Editing a helical minibinder against a DUF721 domain-containing protein

The target was a DUF721 domain-containing protein, or possibly a single domain of it, with this sequence: MIATAWNNGKHNPSGAGYGLKLAPADRDAYFSKRWKSIILELPYRGHWVKVEINVAKKSFWDSRCRELINKDIGRWLIATRLAPWSKGRPPRIEIEPLGGRRFGVLGFAAR

The binder was a helical miniprotein of 77 residues, which began as: NSEEKVERHARELLEKLKKAPPSEKPERMKETFFAMGHVIDRLASRGGNVSPEEKRRRAFRYFLIFMRLFFEFLEEQ

A model of the two together, with the target as the first chain:
């Protein structure tokens, strides 16, 4: 699935206020309302960094938000030079479902 | 298919490397190889029940795809 990097507008260097926004179809197809969290695996310098993300939030299931939000996502975007970005040009991130509550980032995706 | 994804990610990574400032290219090249290693590792394990031997065979095949594109990139530099 393809996610769009998201920011609350401040591009905080701490990583706060960053996330990955999912298409409605991908949220509905790959996620369950019964889950509290998922594990997202981020590629970094030869390591798989595992990040637990709360998906029980009302905002994740809201029709407009659909965001995987965690400070470690923001730190990863900054560390890999994907953030900050120019207004209107957020990077697109390819995510592979790994089965169940596990998901892996493949990397940056071209449009 | 997985080979098409390998090639697409390789082209995207090499395009980003091409745009990097010259003083940063050595570090960005290392980052490119790490990122490609992660793509290959993930895609070589796809489908479940993949033996270590089958994974190694796929990874080698995918690595050769990347190396062909990388050498083409070097010739352009």
């Amino acid at each position: 699935m393809i996610a769009t990097a998201w920011n609350n507008g401040k591009h905080n260097p701490s990583g706060a206020g960053y996330g990955l926004k999912l298409a409605p179809a991908d949220r509905d197809a790959y996620f369950s309302k019964r889950w509290k969290s998922i594990i997202l695996e981020l590629p970094y310098r030869g390591h798989w960094v595992k990040v637990e993300i709360n998906v029980a939030k009302k905002s994740f299931w809201d029709s407009r938000c659909r965001e995987l939000i965690n400070k470690d996502i923001g730190r990863w975007l900054i560390a890999t030079r994907l953030a900050p970005w120019s207004k209107g040009r957020p990077p697109r991130i390819e995510i592979e479902p790994l089965g169940g509550r596990r998901f892996g980032v493949l990397g940056f995706a071209a449009r | 298919n997985s080979e098409e994804k390998v090639e697409r990610h390789a082209r995207e990574l090499l395009e980003k490397l091409k745009k990097a400032p010259p003083s940063e290219k050595p570090e960005r090249m290392k980052e490119t190889f790490f990122a490609m290693g992660h793509v290959i590792d993930r895609l070589a394990s796809r489908g479940g029940n993949v033996s270590p031997e089958e994974k190694r065979r796929r990874a080698f095949r995918y690595f050769l795809i990347f190396m062909r594109l990388f050498f083409e990139f070097l010739e352009e530099q």

The site lay mostly on the target's strands. One part ran from Glu41 to Trp48 and included a loop at Arg45 and Gly46. Another comprised Glu94, Glu96, Leu98 and the stretch from Leu106 to Arg111, and a separate loop supplied Arg81. The binder met this surface mainly with its first two helices. All structures were computed, as was every verdict on whether an edit helped, hurt or spared binding; nothing was measured. Each step was compared with the parent, meaning the best design up to that point.

The first step was Glu12→Pro/Arg46→Ala. In the binder's first helix, Glu12 rested against target Ala109 and Ala110 and hydrogen-bonded to the latter's backbone, while the loop residue Arg46 formed a salt bridge with target Glu96. The variant came out far behind in the prediction, and it could not be placed on the target with confidence. Proline lacks the backbone hydrogen a helix needs, so distortion was a plausible cause, though its effect could not be separated from the loss of the arginine.

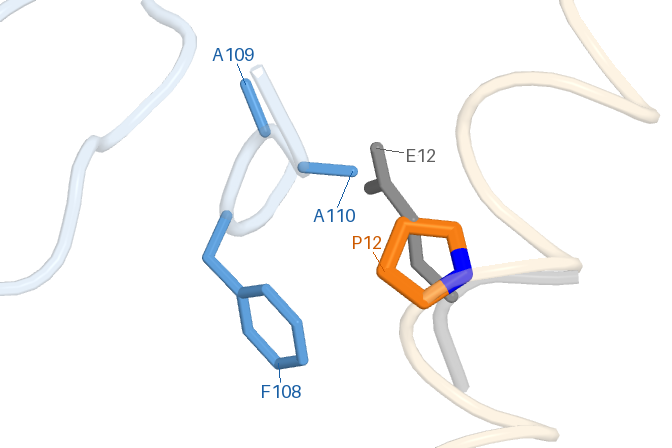
Glu12→Pro beside target Phe108, Ala109 and Ala110, with the old side chain in gray, the new one in orange and target residues in blue. Each close-up shows one of several predicted models, with close polar atoms joined by dashes; the discussion ignores those that don't recur across predictions.

Next came Lys16→Glu/Phe71→Leu. Lys16, on the first helix, lay against target Phe108, whereas Phe71, on the third, had no lasting contact with the target. This pair came out ahead in the prediction and became the parent. Glu16 still touched Phe108 and added a salt bridge with target Arg111, while Leu71 stayed out of the interface. Placing an acid near that arginine was the likelier source of the gain, but neither edit was tested alone.

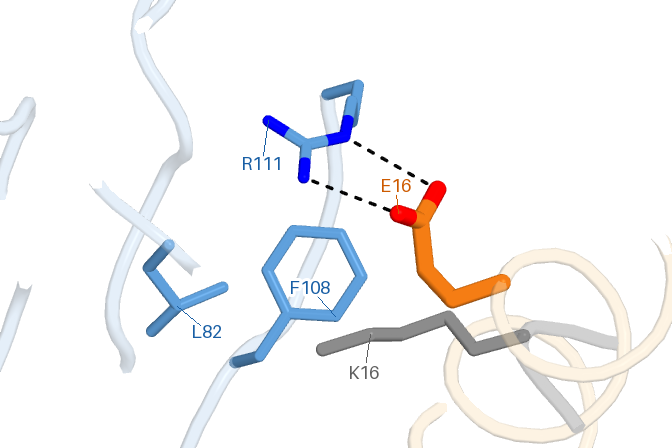
Lys16→Glu with target Leu82, Phe108 and Arg111.

The third step was Glu12→Leu/Arg46→Gly. In the parent, Glu12 touched target Phe108, Ala109 and Ala110, and Arg46 still paired with target Glu96. The prediction put the variant about level, and it was not kept. Leu12 reached only Phe108 and Ala109, and Gly46 made no steady contact. Apparently neither the glutamate nor the loop's salt bridge was indispensable, although a gain at one position could have hidden a loss at the other.

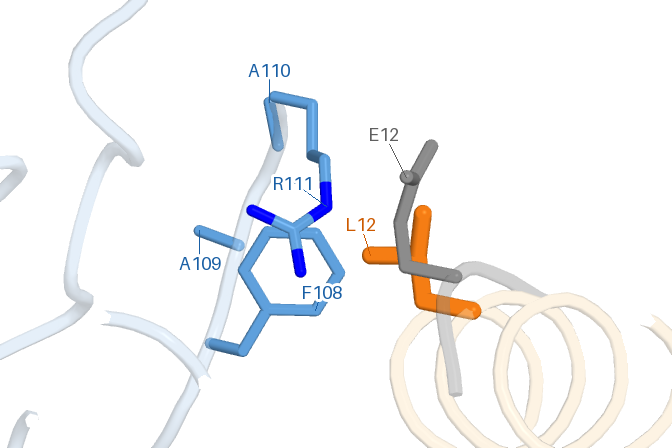
Glu12→Leu alongside target residues Phe108 to Arg111.

Lys30→Val changed a second-helix residue that had no steady contact with the target. It came out ahead in the prediction and was carried forward. Val30 only grazed target Arg45, but contacts moved elsewhere. Binder Glu27 switched its salt bridge from Arg45 to target Arg81, binder Glu24 also paired with Arg81, and binder Leu13 met target Phe108. Removing a positive charge near an arginine-rich surface may have let the helices settle better, an indirect way for a peripheral residue to matter.

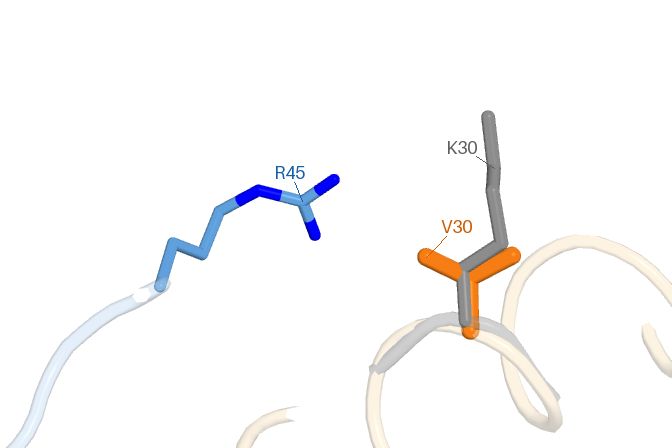
Lys30→Val near target Arg45.

His38→Ile followed, also on the second helix. The histidine nestled among target Pro43, Gly46, His47 and Trp48 and hydrogen-bonded to the Gly46 backbone. In the prediction this design fell far behind, and no reliable binding arrangement emerged. Isoleucine offers neither a flat ring nor a side-chain hydrogen bond, and either loss may have counted.

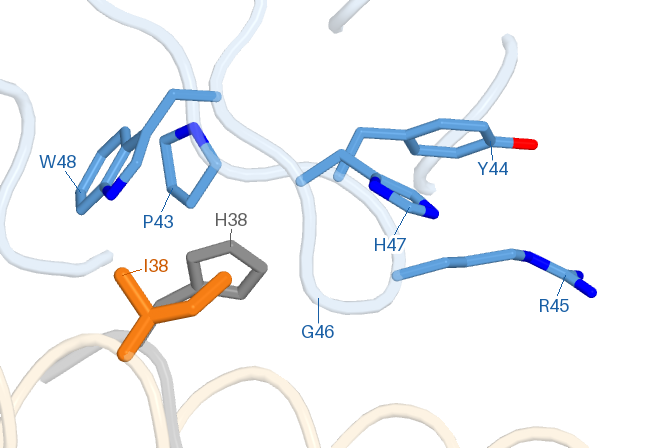
His38→Ile with the target segment from Pro43 to Trp48.

One helical turn away, Phe34→Tyr altered a ring that lay on target Arg45 and Gly46. The predicted result was roughly a tie, so the parent stayed. Tyrosine touched the same two residues, which suggested that the ring did the work and the added hydroxyl made little difference.

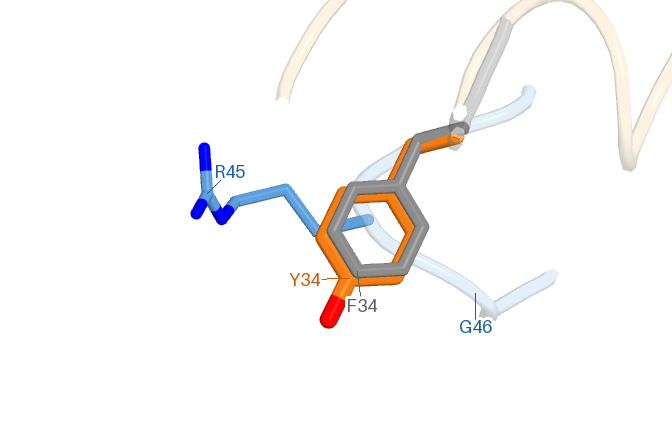
Phe34→Tyr beside target Arg45 and Gly46.

Phe73→Tyr made the same chemical change on the third helix, at a residue with no persistent target contact. The design finished about even with the parent in the prediction and was set aside. Tyr73 also stayed clear of the target, so its hydroxyl presumably had no partner there.

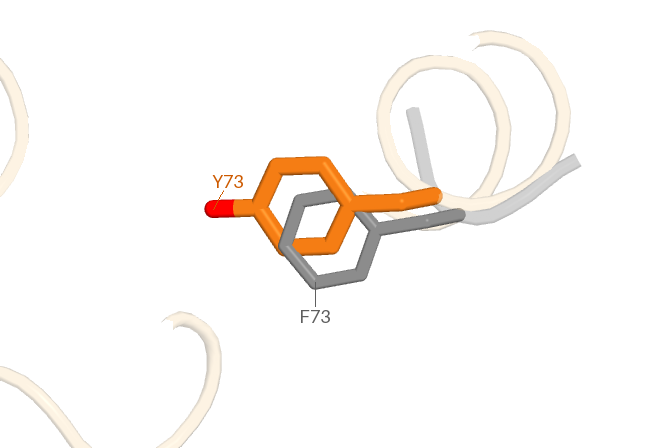
Phe73→Tyr, with no target residue near enough to be drawn.

The eighth step, Phe34→Val, replaced the ring resting on target Arg45 and Gly46 with a short, branched side chain. It came out behind in the prediction. Val34 reached Arg45 but not Gly46, and the contacts of binder Leu13 with target Phe108 and binder Glu24 with target Arg81 disappeared. Valine was probably too small to cover the loop as either aromatic residue had.

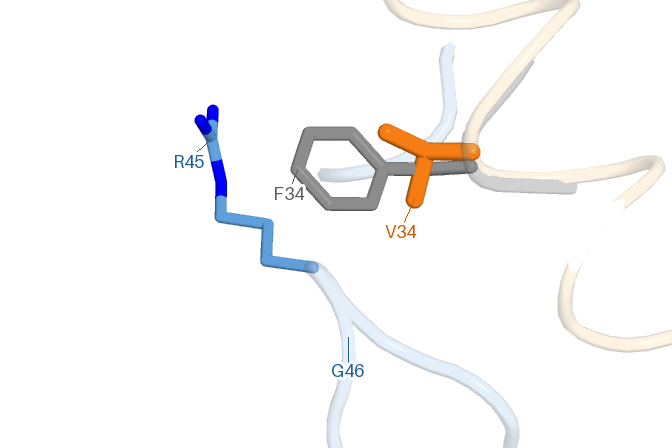
Phe34→Val with target Arg45 and Gly46.

Phe34→Pro then put a different residue in place of that same loop-covering ring. The prediction placed it behind the parent. Pro34 had no steady hold on the target, and binder Glu24 again lost its salt bridge. Proline may have strained the helix as well, but the simplest reading of all three substitutions was that this position favored an aromatic ring.

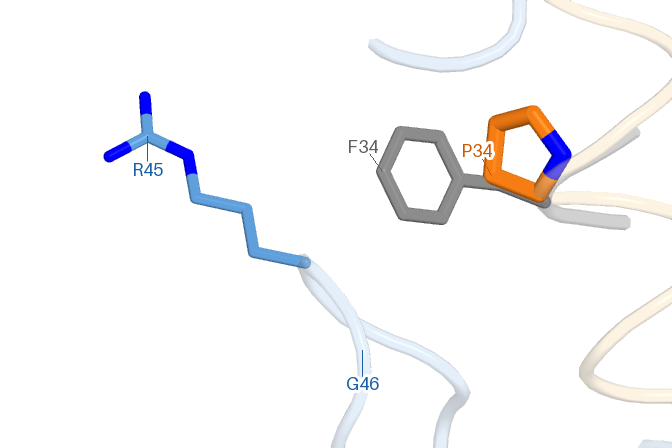
Phe34→Pro near target Arg45 and Gly46.

On the first helix, His9→Ile replaced a residue that hydrogen-bonded to target Glu94 and the backbone of target Phe108 while touching Leu106, Gly107 and Ala109. This edit left the design far behind in the prediction. Ile9 merely brushed Glu94 and Leu106, and both hydrogen bonds were gone. Histidine can donate and accept hydrogen bonds from one compact ring, which likely suited a spot with both an acid and exposed backbone.

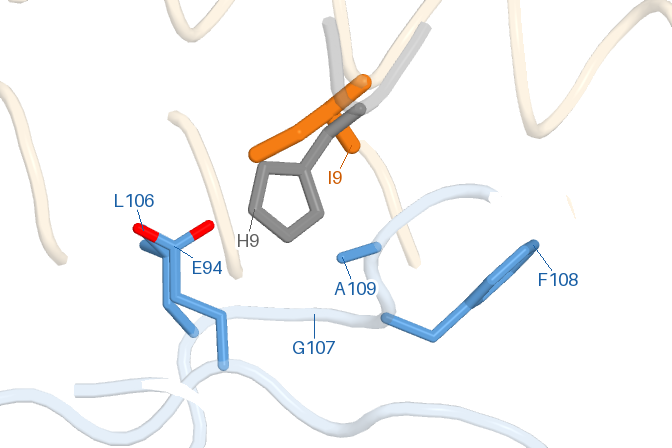
His9→Ile among target Glu94 and residues Leu106 to Ala109.

The following step was Leu13→Ala/Arg42→Lys. Leu13 leaned on target Phe108, and Arg42, on the second helix, paired with target Glu41 while lying across Trp48, Leu98 and Leu106. Together the edits came out far behind in the prediction. Ala13 lost its contact, Lys42 kept the salt bridge but no longer reached Leu106, and the binder shifted on the target. Keeping the charge was evidently not enough. Lost packing was a likely cause, though the blame could not be assigned to either edit.

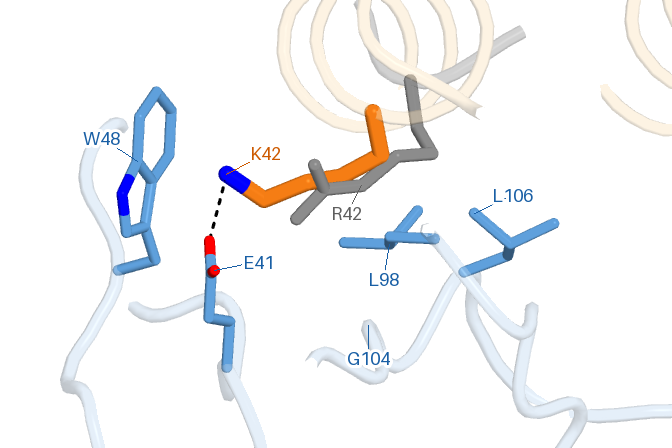
Arg42→Lys with target Glu41, Trp48, Leu98, Gly104 and Leu106.

Arg8→Thr edited a first-helix residue that had formed a salt bridge with target Glu94 in the starting design but only skimmed it in the parent. The variant ended far behind in the prediction. Thr8 made no steady contact, and binder Lys5, His9 and Glu16 each lost some packing. The arginine's faint contact did not explain so large a drop. Its attraction to the nearby acid, or threonine's poorer fit in a helix, may have contributed.

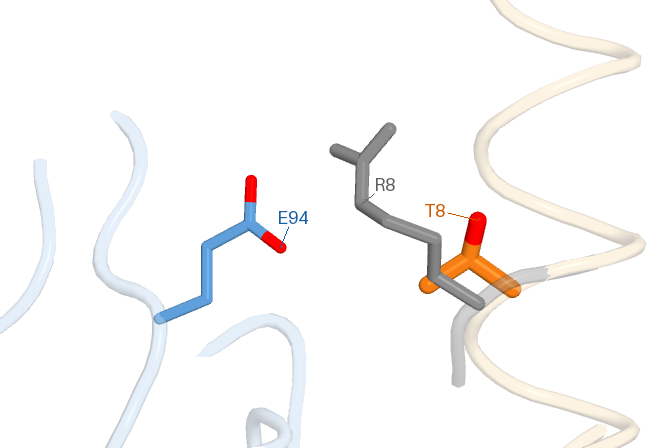
Arg8→Thr near target Glu94.

His38→Leu returned to the histidine that sat among target Pro43, Gly46, His47 and Trp48 and bonded to the Gly46 backbone. The prediction had it far behind the parent. Leucine touched all four residues but could not make the hydrogen bond, and binder His9 and Leu13 lost contacts on the other side of the site. Filling the space thus seemed insufficient without histidine's polar ring.

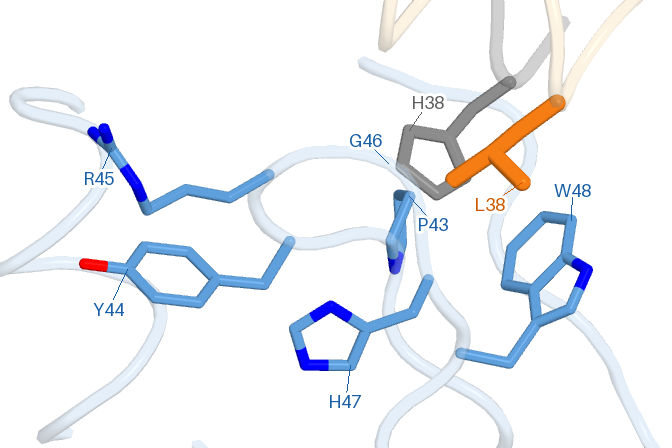
His38→Leu against target residues Pro43 to Trp48.

His9→Tyr/His38→Asp exchanged two histidines at once, the first bonded to target Glu94 and the Phe108 backbone, the second to the target's Gly46 backbone. This design landed far behind in the prediction. Tyr9 kept a hydrogen bond to Glu94 but none to the backbone. Asp38 bonded to the backbone of target Arg45 and Gly46 and touched Pro43, yet lost His47 and Trp48. Position 38 may have needed hydrogen bonding and broad packing together, although the paired edits left that uncertain.

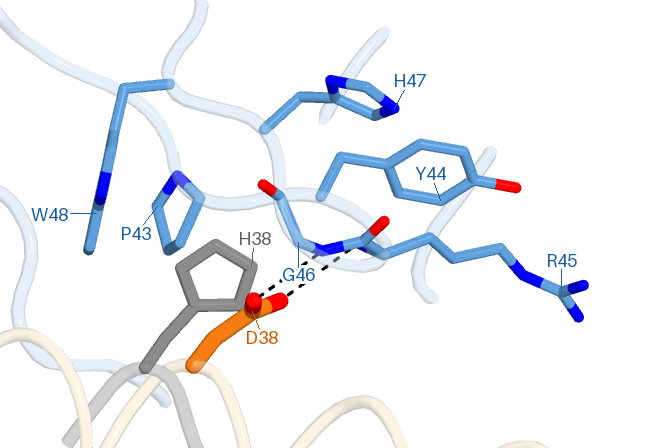
His38→Asp with the target stretch from Pro43 to Trp48.

His9→Phe changed only the histidine that linked target Glu94 to the Phe108 backbone. It came out behind in the prediction, though by less than isoleucine had. Phe9 lay against target Glu94, Leu106 and Gly107 without either hydrogen bond. A flat ring appeared to recover some of the packing while leaving the polar partners unanswered.

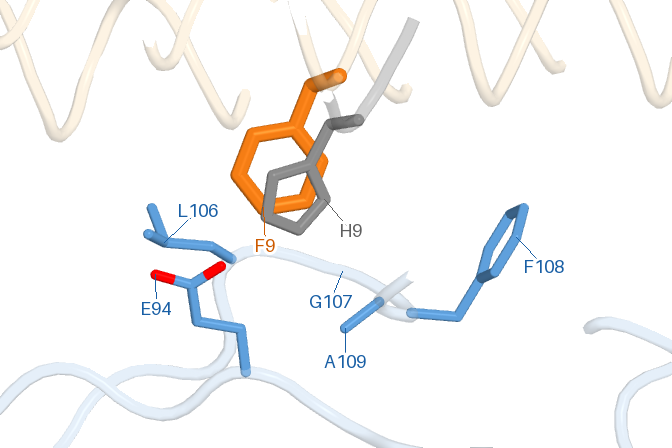
His9→Phe beside target Glu94 and residues Leu106 to Ala109.

Glu12→Ala trimmed the side chain that lay along target Phe108, Ala109 and Ala110. The prediction put it ahead, and the edit was kept. Ala12 still touched Phe108 and Ala109, and the only new feature was binder Lys19 approaching the like-charged target Arg89, so the contacts did not explain the gain. Alanine favors helices and avoids holding a charge against nonpolar residues, which may have helped. That reading also fitted the earlier proline and leucine variants, though each had carried a second edit.

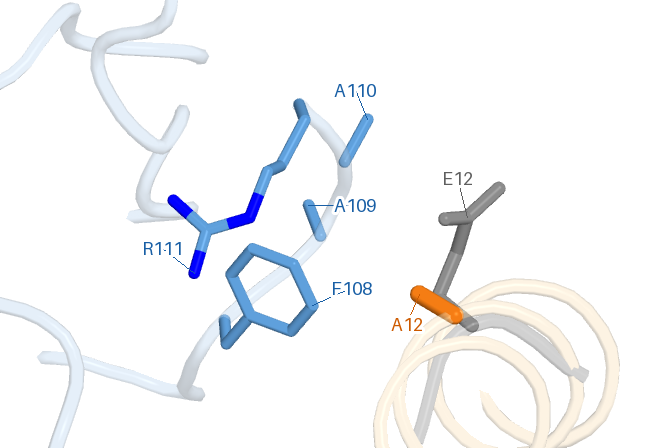
Glu12→Ala with target Phe108, Ala109, Ala110 and Arg111.

The best design overall carried Glu12→Ala/Lys16→Glu/Lys30→Val/Phe71→Leu. It came out far ahead of the starting design in the prediction, with a confidently modelled interface. Its sequence was: NSEEKVERHARALLEELKKAPPSEKPERMVETFFAMGHVIDRLASRGGNVSPEEKRRRAFRYFLIFMRLFLEFLEEQ

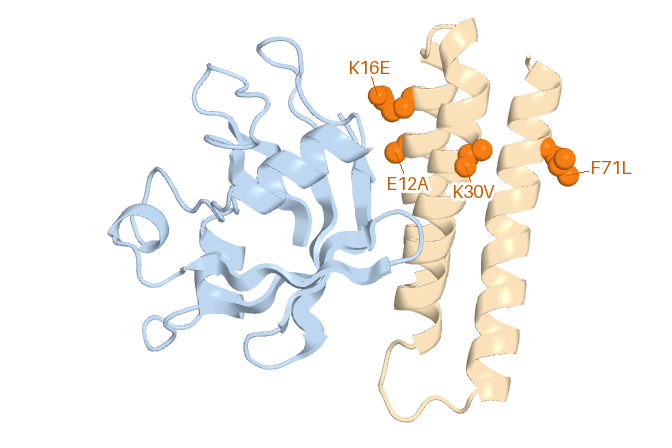
The final complex, with the target in pale blue, the binder in pale orange and the side chains that differ from the start as orange spheres.

Against this target, the predictions favored a binder anchored by two histidines, each combining ring packing with hydrogen bonds to the target's backbone. His9 served target Glu94 and the strand around Phe108, and His38 served the segment from Pro43 to Trp48. They also favored an aromatic ring, phenylalanine or tyrosine, at binder position 34, arginine at position 8, and keeping Leu13 and Arg42, which were tested only as a pair.

Around those anchors, the preferred design had a small, helix-friendly residue at position 12, valine rather than lysine at 30, and acids facing the target's arginines: Glu16 toward Arg111, and Glu24, Glu27 and Glu31 toward Arg81. Third-helix positions 71 and 73 stayed outside the interface. The changes to avoid, as far as the predictions showed, were proline in the contacting helices, a small residue at position 34, and a nonpolar replacement for either histidine, even one that filled the same space.